# Side-chain changes in a minibinder against an Anisakis simplex PABS domain protein

## Target and site

The target is a PABS domain-containing protein from the parasitic nematode Anisakis simplex, and the sequence used may cover only one domain. Its binding site is a largely nonpolar stretch of strands, bordered by helices and loops bearing acidic and aromatic side chains. The binder has 83 residues and three helices. Nothing here was tested at the bench: all structures and effects on binding are computed.

Target sequence: MDITVAERDPVVKDIAKKWFGVKENNRYRIFIKDGVTVLKERMQQNQNFDVVILDSCYFGYEDAICCPTKPYLDESNIRLIRDTLSPNGIMAANMYALRDHDESFKTVINAYKNVFETCLVLDVMLEANKILVCYKRKIEHEDKEKEKIDKAIENIKVQFSLDFWDKY

Starting binder: HSDFRDLLRKYARILKARLYSDDGTPDGIARRLVAAQDTAQRLVDYVEERSPDDPETREALRQFRAQFRAMMQLILIALAALN

Co-folded model of the target and the binder:
């Protein structure tokens, strides 16, 4: 896999490299930049992503929506994510709200559905978060696609015994 | 002010960066998720042991658990989509 990370906080990158053994190479790089800037630069280089993970959060009390952060609710930035994806690519986003949960999630979902052909909403076990998965293509049977994702996740969890935190 | 909560959020991002390094294969990332899960649980236990009744600490731990579970699911979806 070829992985690119956009991290705004240089302390996070520094600690990761110095204390946790993170090494960058030709298949793994961390940029100290906001994610929108990285996406714009990749578009200028005619480079696409097969998967974009959006896990940008802000936990100030002034906003009901914590994840994704406000720049990622702006239609032009959502279109930038879509346009950076390869034709069969997906975007997966963490959604989290401090209050007005149904209204907050609906706001995010509607913003992304206005740009992407298909978006699915998945639950996170034991938590109030939701996961938004968006596609550049039409998905004819959304319920079957959700089942396919859930089964694939469960197979990986079983293969690697990743279910410890599901109990504790 | 909220330095403790900011530290927990930074630590989650540090663990996420560790998951992706070295061996970027699906199997390698999944094995590092197991290690990150164990490390996250030890951090939670350590913090609970030192500040068991502080409401702000309890909320920060709850948010840390939530964001870690969400991160796990995002990574697993990415692994599923690439295979």
């Amino acid at each position: 896999m070829d992985i690119t990370v956009a991290e705004r906080d240089p302390v996070v990158k520094d600690i990761a490299k110095k204390w946790f053994g993170v090494k960058e190479n030709n298949r793994y790089r961390i940029f100290i930049k906001d994610g929108v800037t990285v996406l714009k630069e990749r578009m200028q280089q005619n480079q696409n992503f097969d998967v974009v993970i959006l896990d940008s959060c802000y936990f100030g009390y002034e906003d009901a929506i914590c994840c994704p952060t406000k720049p990622y609710l702006d239609e032009s930035n959502i279109r930038l994510i879509r346009d950076t994806l390869s034709p069969n690519g997906i975007m997966a986003a963490n959604m989290y709200a401090l209050r007005d949960h149904d209204e907050s999630f609906k706001t995010v979902i509607n913003a992304y559905k206005n740009v992407f052909e298909t978006c699915l909403v998945l639950d996170v076990m034991l938590e109030a978060n939701k996961i938004l998965v968006c596609y550049k293509r039409k998905i004819e049977h959304e319920d079957k696609e959700k089942e396919k994702i859930d089964k694939a996740i469960e197979n990986i969890k079983v293969q690697f015994s990743l279910d410890f935190w599901d109990k504790y | 002010h909220s330095d403790f909560r900011d530290l927990l959020r930074k630590y989650a991002r540090i663990l996420k960066a560790r998951l992706y390094s070295d061996d970027g294969t699906p199997d390698g990332i999944a094995r590092r998720l197991v290690a990150a899960q164990d490390t996250a649980q030890r951090l939670v236990d350590y913090v609970e042991e030192r500040s068991p009744d502080d409401p702000e600490t309890r909320e920060a731990l709850r948010q840390f658990r939530a964001q870690f579970r969400a991160m796990m699911q995002l990574i697993l979806i990415a692994l599923a989509a690439l295979n």

The binder's first helix runs past target E7, D9, F20 and D55, and its second along target F160 to W165. The third lays L74 against target I53, A92 and I131. Each variant is made from, and compared with, the best design so far. Changes are always to the binder, and target residues are marked as such.

## D22G and D27P

Loop residue D22 only grazes target G21 and K23, while D27, in the second helix, rests against target F160. The predicted stability of the complex is essentially unchanged, and the starting design stays. G22 has no steady partner, and P27 still meets target F160. Proline is often tolerated near the start of a helix, which may apply here.

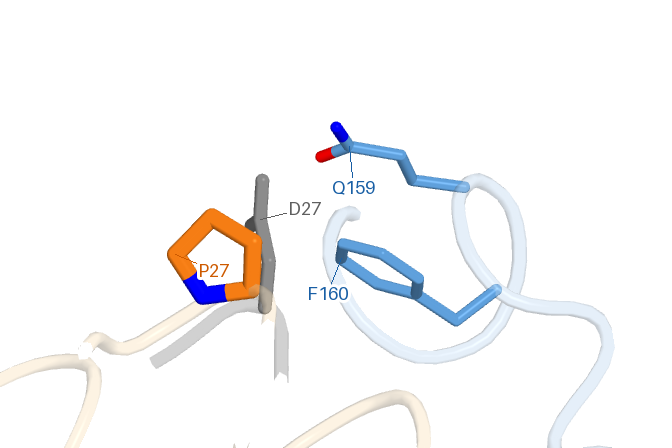
D27P beside target Q159 and F160, with the old side chain gray, the new one orange and target residues blue. The close-ups each come from a single predicted structure, whose polar contacts are dashed; the text counts only contacts that most of the models share.

## R65L and I77L

In the third helix, R65 lies against target W165 and I77 against target V133. The variant is predicted to destabilize the complex and is dropped. L65 moves to target F164, and L77 trades target V133 for A92 and I149. Leucine is as nonpolar as isoleucine but branches farther out, so shape may matter, although either change could be responsible.

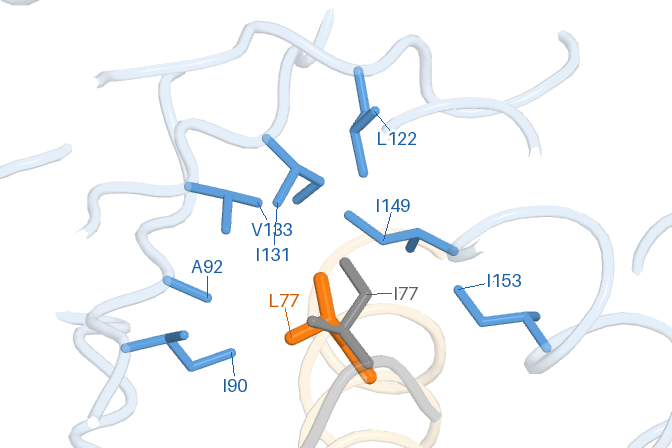
I77L among target A92, V133, I149 and neighboring residues.

## Y20E and L82F

Y20, in the first helix, sits against target I3 and Y28, and L82, near the binder's end, against target M1 and V51. Together the changes are predicted to destabilize the complex, so neither is kept. E20 finds no steady partner, and F82 retains only target M1. A carboxylate is probably a poor substitute for a ring on this nonpolar patch.

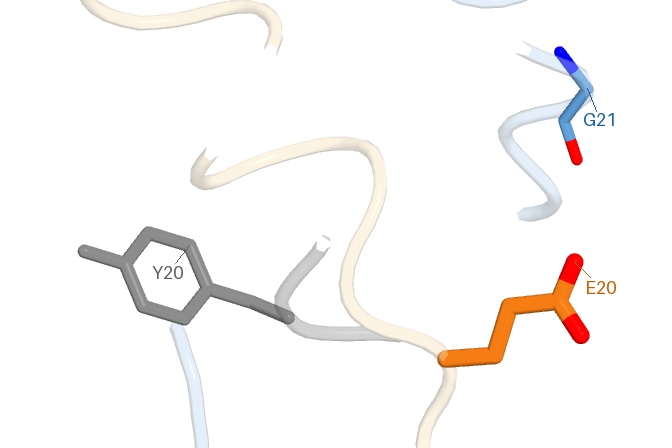
Y20E near target G21, with the old binder laid onto the new pose.

## R69L and I77L

R69 touches target L126, E127 and W165, forming a salt bridge with E127 and a hydrogen bond to the W165 backbone. I77 contacts target V133. Destabilization is predicted, and the starting design stands. L69 lies against target E127, F164 and W165 but can make neither polar bond, while L77 again leaves target V133. Both losses are plausible causes.

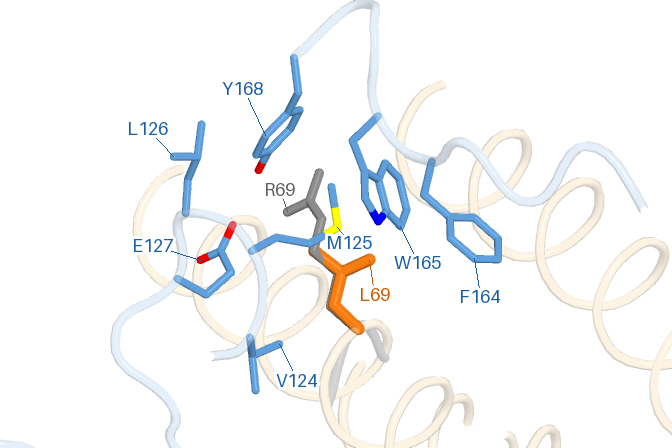
R69L with target L126, E127, W165 and surrounding residues.

## Y20N and R31W

Y20 covers target I3 and Y28, and R31, in the second helix, leans on target F160. This pair is predicted to destabilize the complex and is set aside. N20 keeps target Y28 but loses I3, and W31 gains no new partner. Asparagine may be too small and polar to span the patch.

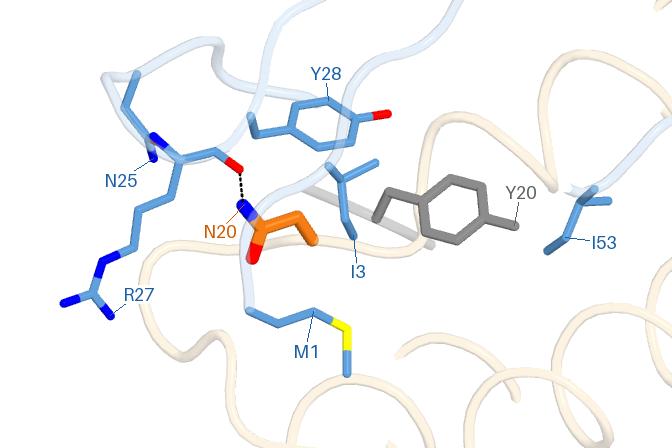
Y20N with target I3, Y28 and nearby residues.

## L33I and I77M

L33 in the second helix meets target L162, and I77 meets target V133. The prediction is a destabilized complex, and both changes are discarded. I33 keeps its partner, whereas M77 reaches target L122, I131, I149 and I153 but leaves V133. Every replacement of I77 has given up that contact, suggesting that isoleucine's fit matters more than reach, though none was tested alone.

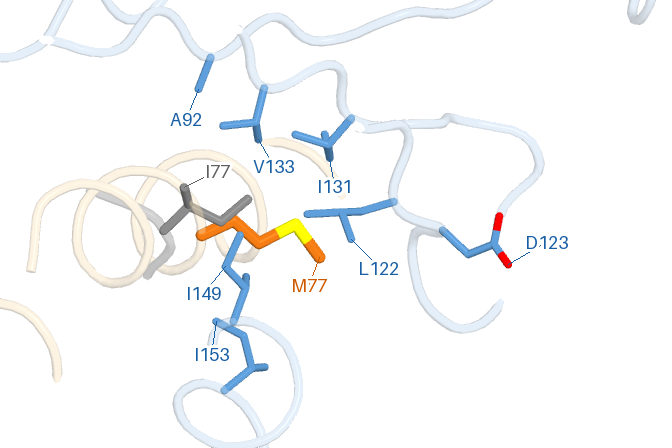
I77M among target L122, I131, V133, I149, I153 and their neighbors.

## Y20F and Q37R

Y20 contacts target I3 and Y28, and Q37, in the second helix, contacts target F164. The variant is predicted to stabilize the complex and becomes the best design so far. F20 keeps its partners, while R37 moves onto target W165. Removing the hydroxyl may suit the nonpolar patch, and arginine can lie favorably against an indole ring; their contributions cannot be separated.

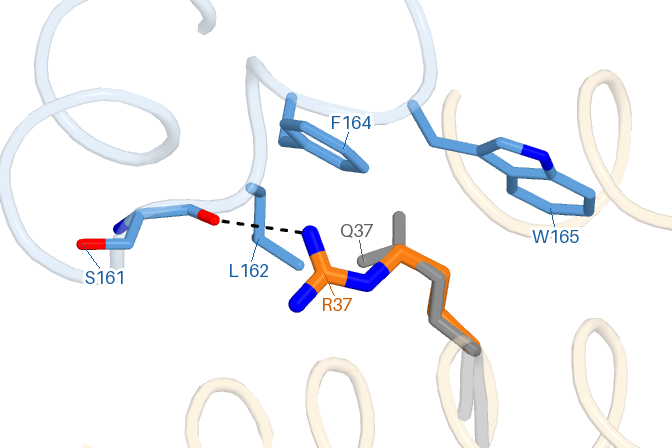
Q37R near target S161, L162, F164 and W165.

## K16H and Q67A

K16, in the first helix, forms a salt bridge with target D55. Q67, in the third, touches target F59 and hydrogen-bonds to target N94. The changes are predicted to destabilize the complex strongly and are dropped. H16 merely brushes target Y28, A67 has no steady contact, and the binder shifts position. Losing these polar anchors together probably loosens its placement.

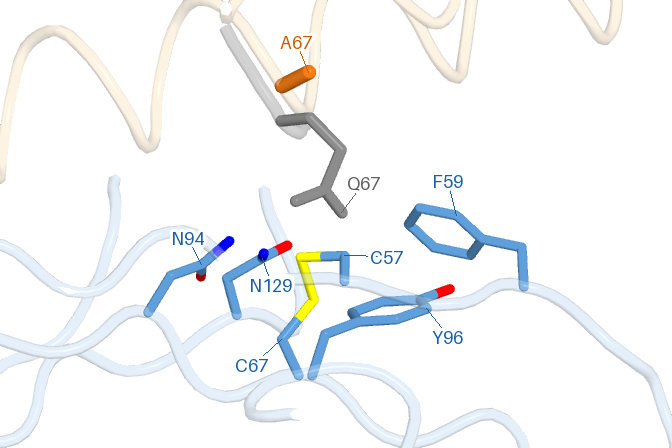
Q67A with target F59, N94 and nearby residues.

## K16R and A81H

K16 pairs with target D55, and A81, late in the third helix, touches target I90. Here the changes are predicted to stabilize the complex, and both are carried forward. R16 preserves the salt bridge. H81 keeps target I90, adds V51 and hydrogen-bonds to the target N88 backbone. Histidine may fill space that alanine left open, but arginine could also contribute.

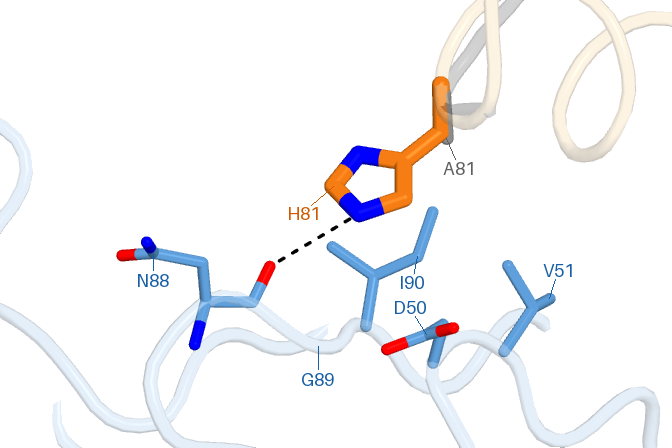
A81H beside target D50, V51, N88, G89 and I90.

## R13D and Q73K

R13, in the first helix, forms salt bridges with target E7 and D9 and touches V12. Q73, in the third, hydrogen-bonds to the target D123 backbone and contacts V124 and I131. The pair is predicted to destabilize the complex and is not retained. K73 keeps the backbone bond and gains a salt bridge with target D150, but D13 puts negative charge beside target E7. Repulsion and the lost bridges may outweigh that gain.

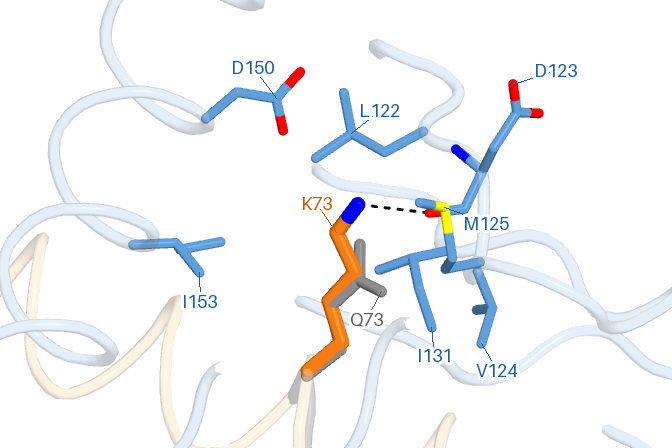
Q73K with target D123, I131, D150 and adjacent residues.

## R16N and L79Y

R16 bridges to target D55, and L79, in the third helix, rests on target M1. Marked destabilization is predicted, leaving the best design so far in place. N16 only skims target Y28, and Y79 leaves target M1 for a glancing contact with I156. As with histidine, the result suggests that position 16 needs a long, positive side chain, though the tyrosine may share the cost.

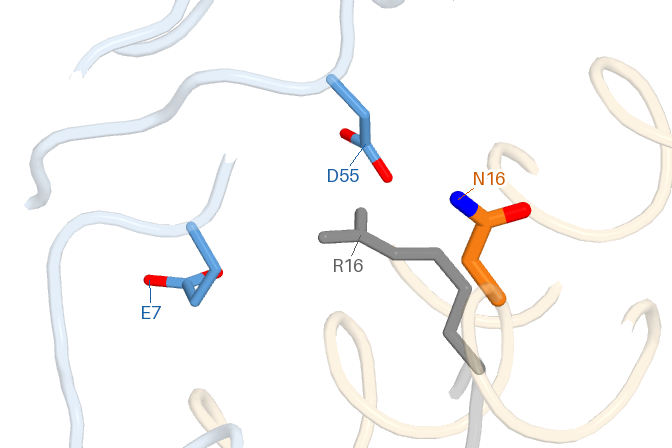
R16N near target E7 and D55.

## I14M and R37Y

I14, in the first helix, nestles among target V12, I15, A16 and F20, while R37 lies on target W165. These changes are predicted to destabilize the complex, and neither is adopted. M14 loses target A16, and Y37 touches both target F164 and W165. Flexible methionine may fill the hollow less snugly, or tyrosine may not replace arginine's attraction to the ring.

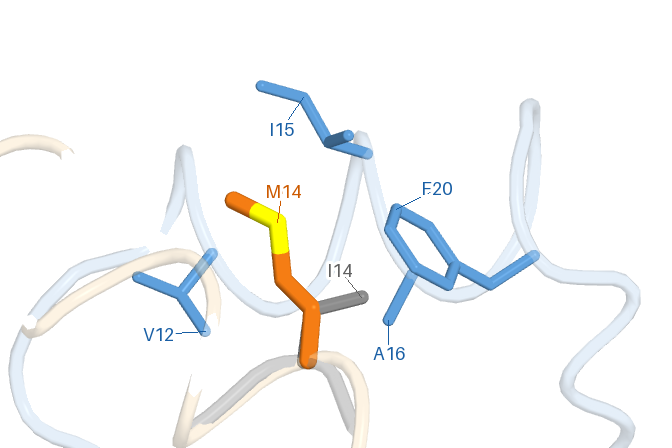
I14M among target V12, I15, A16 and F20.

## D22G and P26S

D22 now has no steady target contact, and P26, at the start of the second helix, touches target M1. The variant is predicted to stabilize the complex and takes over as the best design so far. G22 has no steady partner and S26 only grazes target M1, so their contacts do not explain the gain. Elsewhere, binder R69 bonds to the target Y168 backbone, M72 meets target W165 and A78 meets target V51. A more pliable loop may let the helices settle, although D22G brought no benefit alongside D27P.

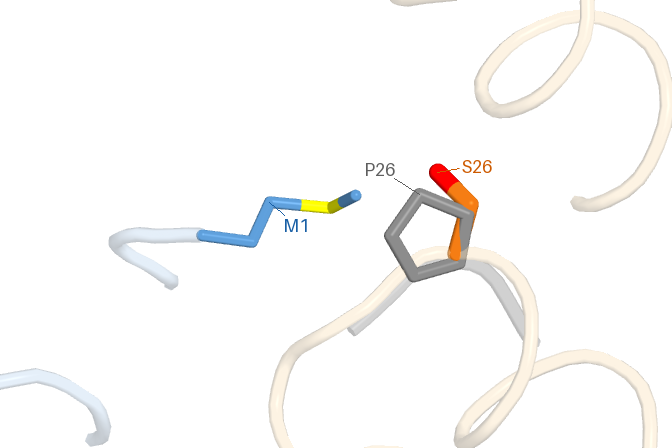
P26S beside target M1.

## D27P and M71L

D27 rests against target F160, and M71, in the third helix, makes slight contact with target D55. A large destabilization is predicted, and the variant is abandoned. Both new residues keep the old contacts, which leaves the result largely unexplained, although binder G24 loses a backbone hydrogen bond to target M1. D27P was tolerated earlier, so the cause may be M71L or proline's new surroundings.

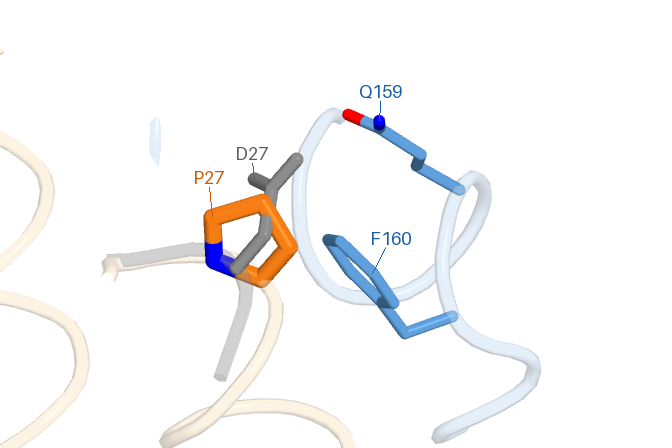
D27P beside target Q159 and F160.

## R18F and A70V

R18, in the first helix, hydrogen-bonds to the target F20 backbone and touches target F20 and V22. A70, in the third, meets target N129. The combination is predicted to destabilize the complex and is dropped. F18 cannot make the bond and scarcely reaches those partners. V70 adds target N94 and V124, but binder Q67 loses target N94 and F59, perhaps because valine crowds it.

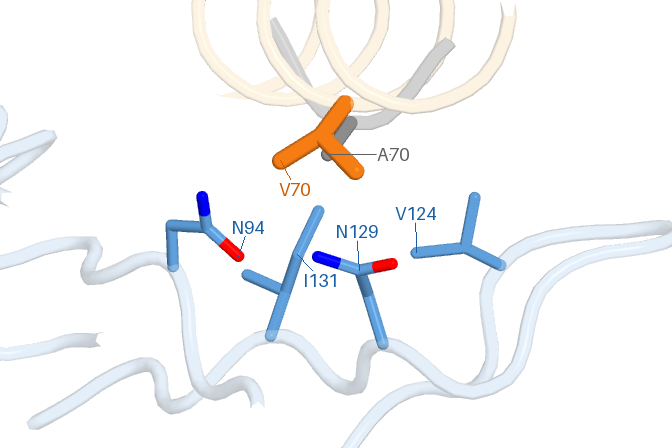
A70V among target N94, V124, N129 and I131.

## F20Y and L82N

Binder F20 lies on target I3 and Y28, and L82 on target M1 and V51. Restoring tyrosine alongside L82N is predicted to destabilize the complex, so the best design so far remains. Y20 has the same partners, but N82 only brushes target M1, D50 and V51. Both changes add polarity against nonpolar surface, a likely cost that fits the earlier variants at position 20.

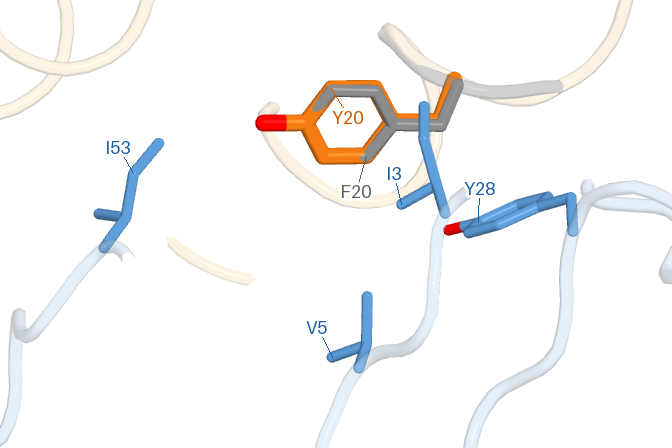
F20Y with target I3, V5, Y28 and I53.

## S21E and S26Y

Loop residue S21 touches target V22 and hydrogen-bonds to the target K23 backbone, while S26 grazes target M1. The changes are predicted to destabilize the complex severely and are discarded. E21 loses the bond and makes only glancing contacts, and Y26 reaches target I156. This turn may have little room for larger side chains.

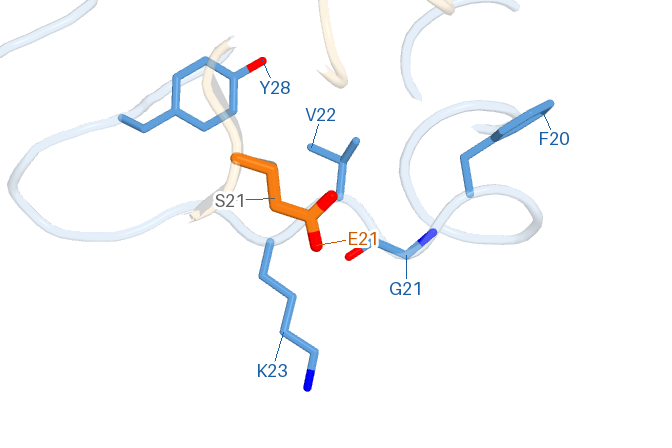
S21E near target F20, G21, V22, K23 and Y28.

## F68Y and L76F

In the third helix, F68 meets target W165, and L76 meets target I153, I156 and K157. This variant is predicted to destabilize the complex greatly and is not kept. Both new residues retain their partners, and F76 adds target L162, so their contacts offer no clear explanation. Added bulk may displace the binder, as G24, R69 and M72 each lose a target contact.

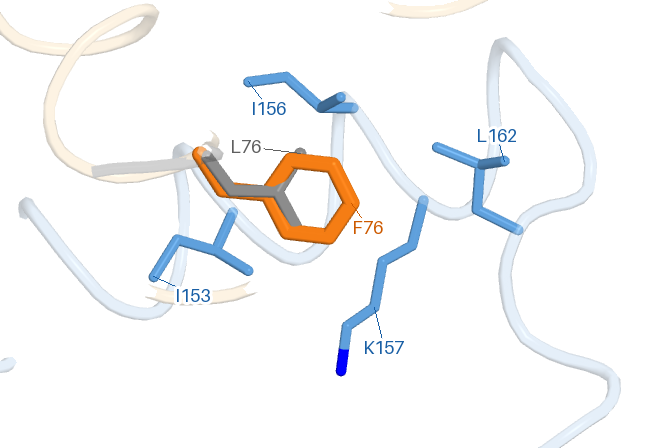
L76F among target I153, I156, K157 and L162.

## The resulting design

The best design overall carries K16R, Y20F, D22G, P26S, Q37R and A81H. It is predicted to form a far more stable complex than the starting binder, and its interface is modelled with confidence.

Final binder: HSDFRDLLRKYARILRARLFSGDGTSDGIARRLVAARDTAQRLVDYVEERSPDDPETREALRQFRAQFRAMMQLILIALAHLN

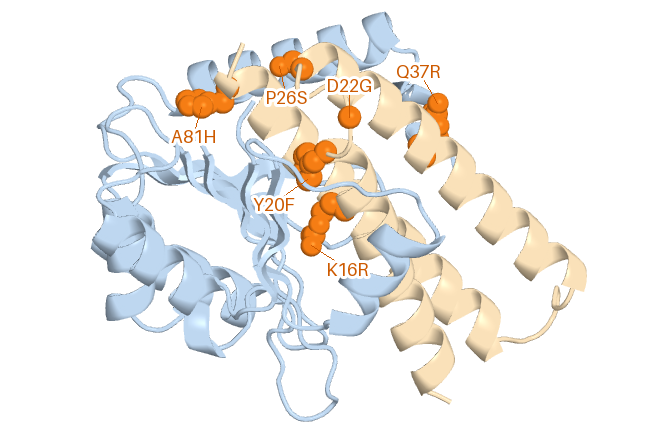
The whole final complex, with the target pale blue, the binder pale orange and side chains that differ from the start as orange spheres.

## What the target wants from a binder

Because changes came in pairs, preferences at single positions remain inferences. The predictions favor a closely fitted nonpolar core: binder I14 by target V12 and A16, phenylalanine at 20 on target I3 and Y28, L76 against target I153 and I156, I77 on target V133, and L79 and L82 by target M1. Binder L74 sits centrally but was never varied.

Around this core, they favor long, positive side chains at binder 13, 16 and 69, facing target E7 and D9, D55, and E127 respectively, and arginine at 37 against target W165. Binder R18, S21, Q67, Q73 and H81 supply hydrogen bonds, mostly to the target backbone, and small residues appear to suit binder 22 and 26.

The predictions argue against negative charge near target E7, short neutral residues at binder 16, polar replacements at 20 or 82, and extra bulk at 21, 26, 70 or 76. Touching more target residues seems less useful than preserving a close fit and its polar anchors.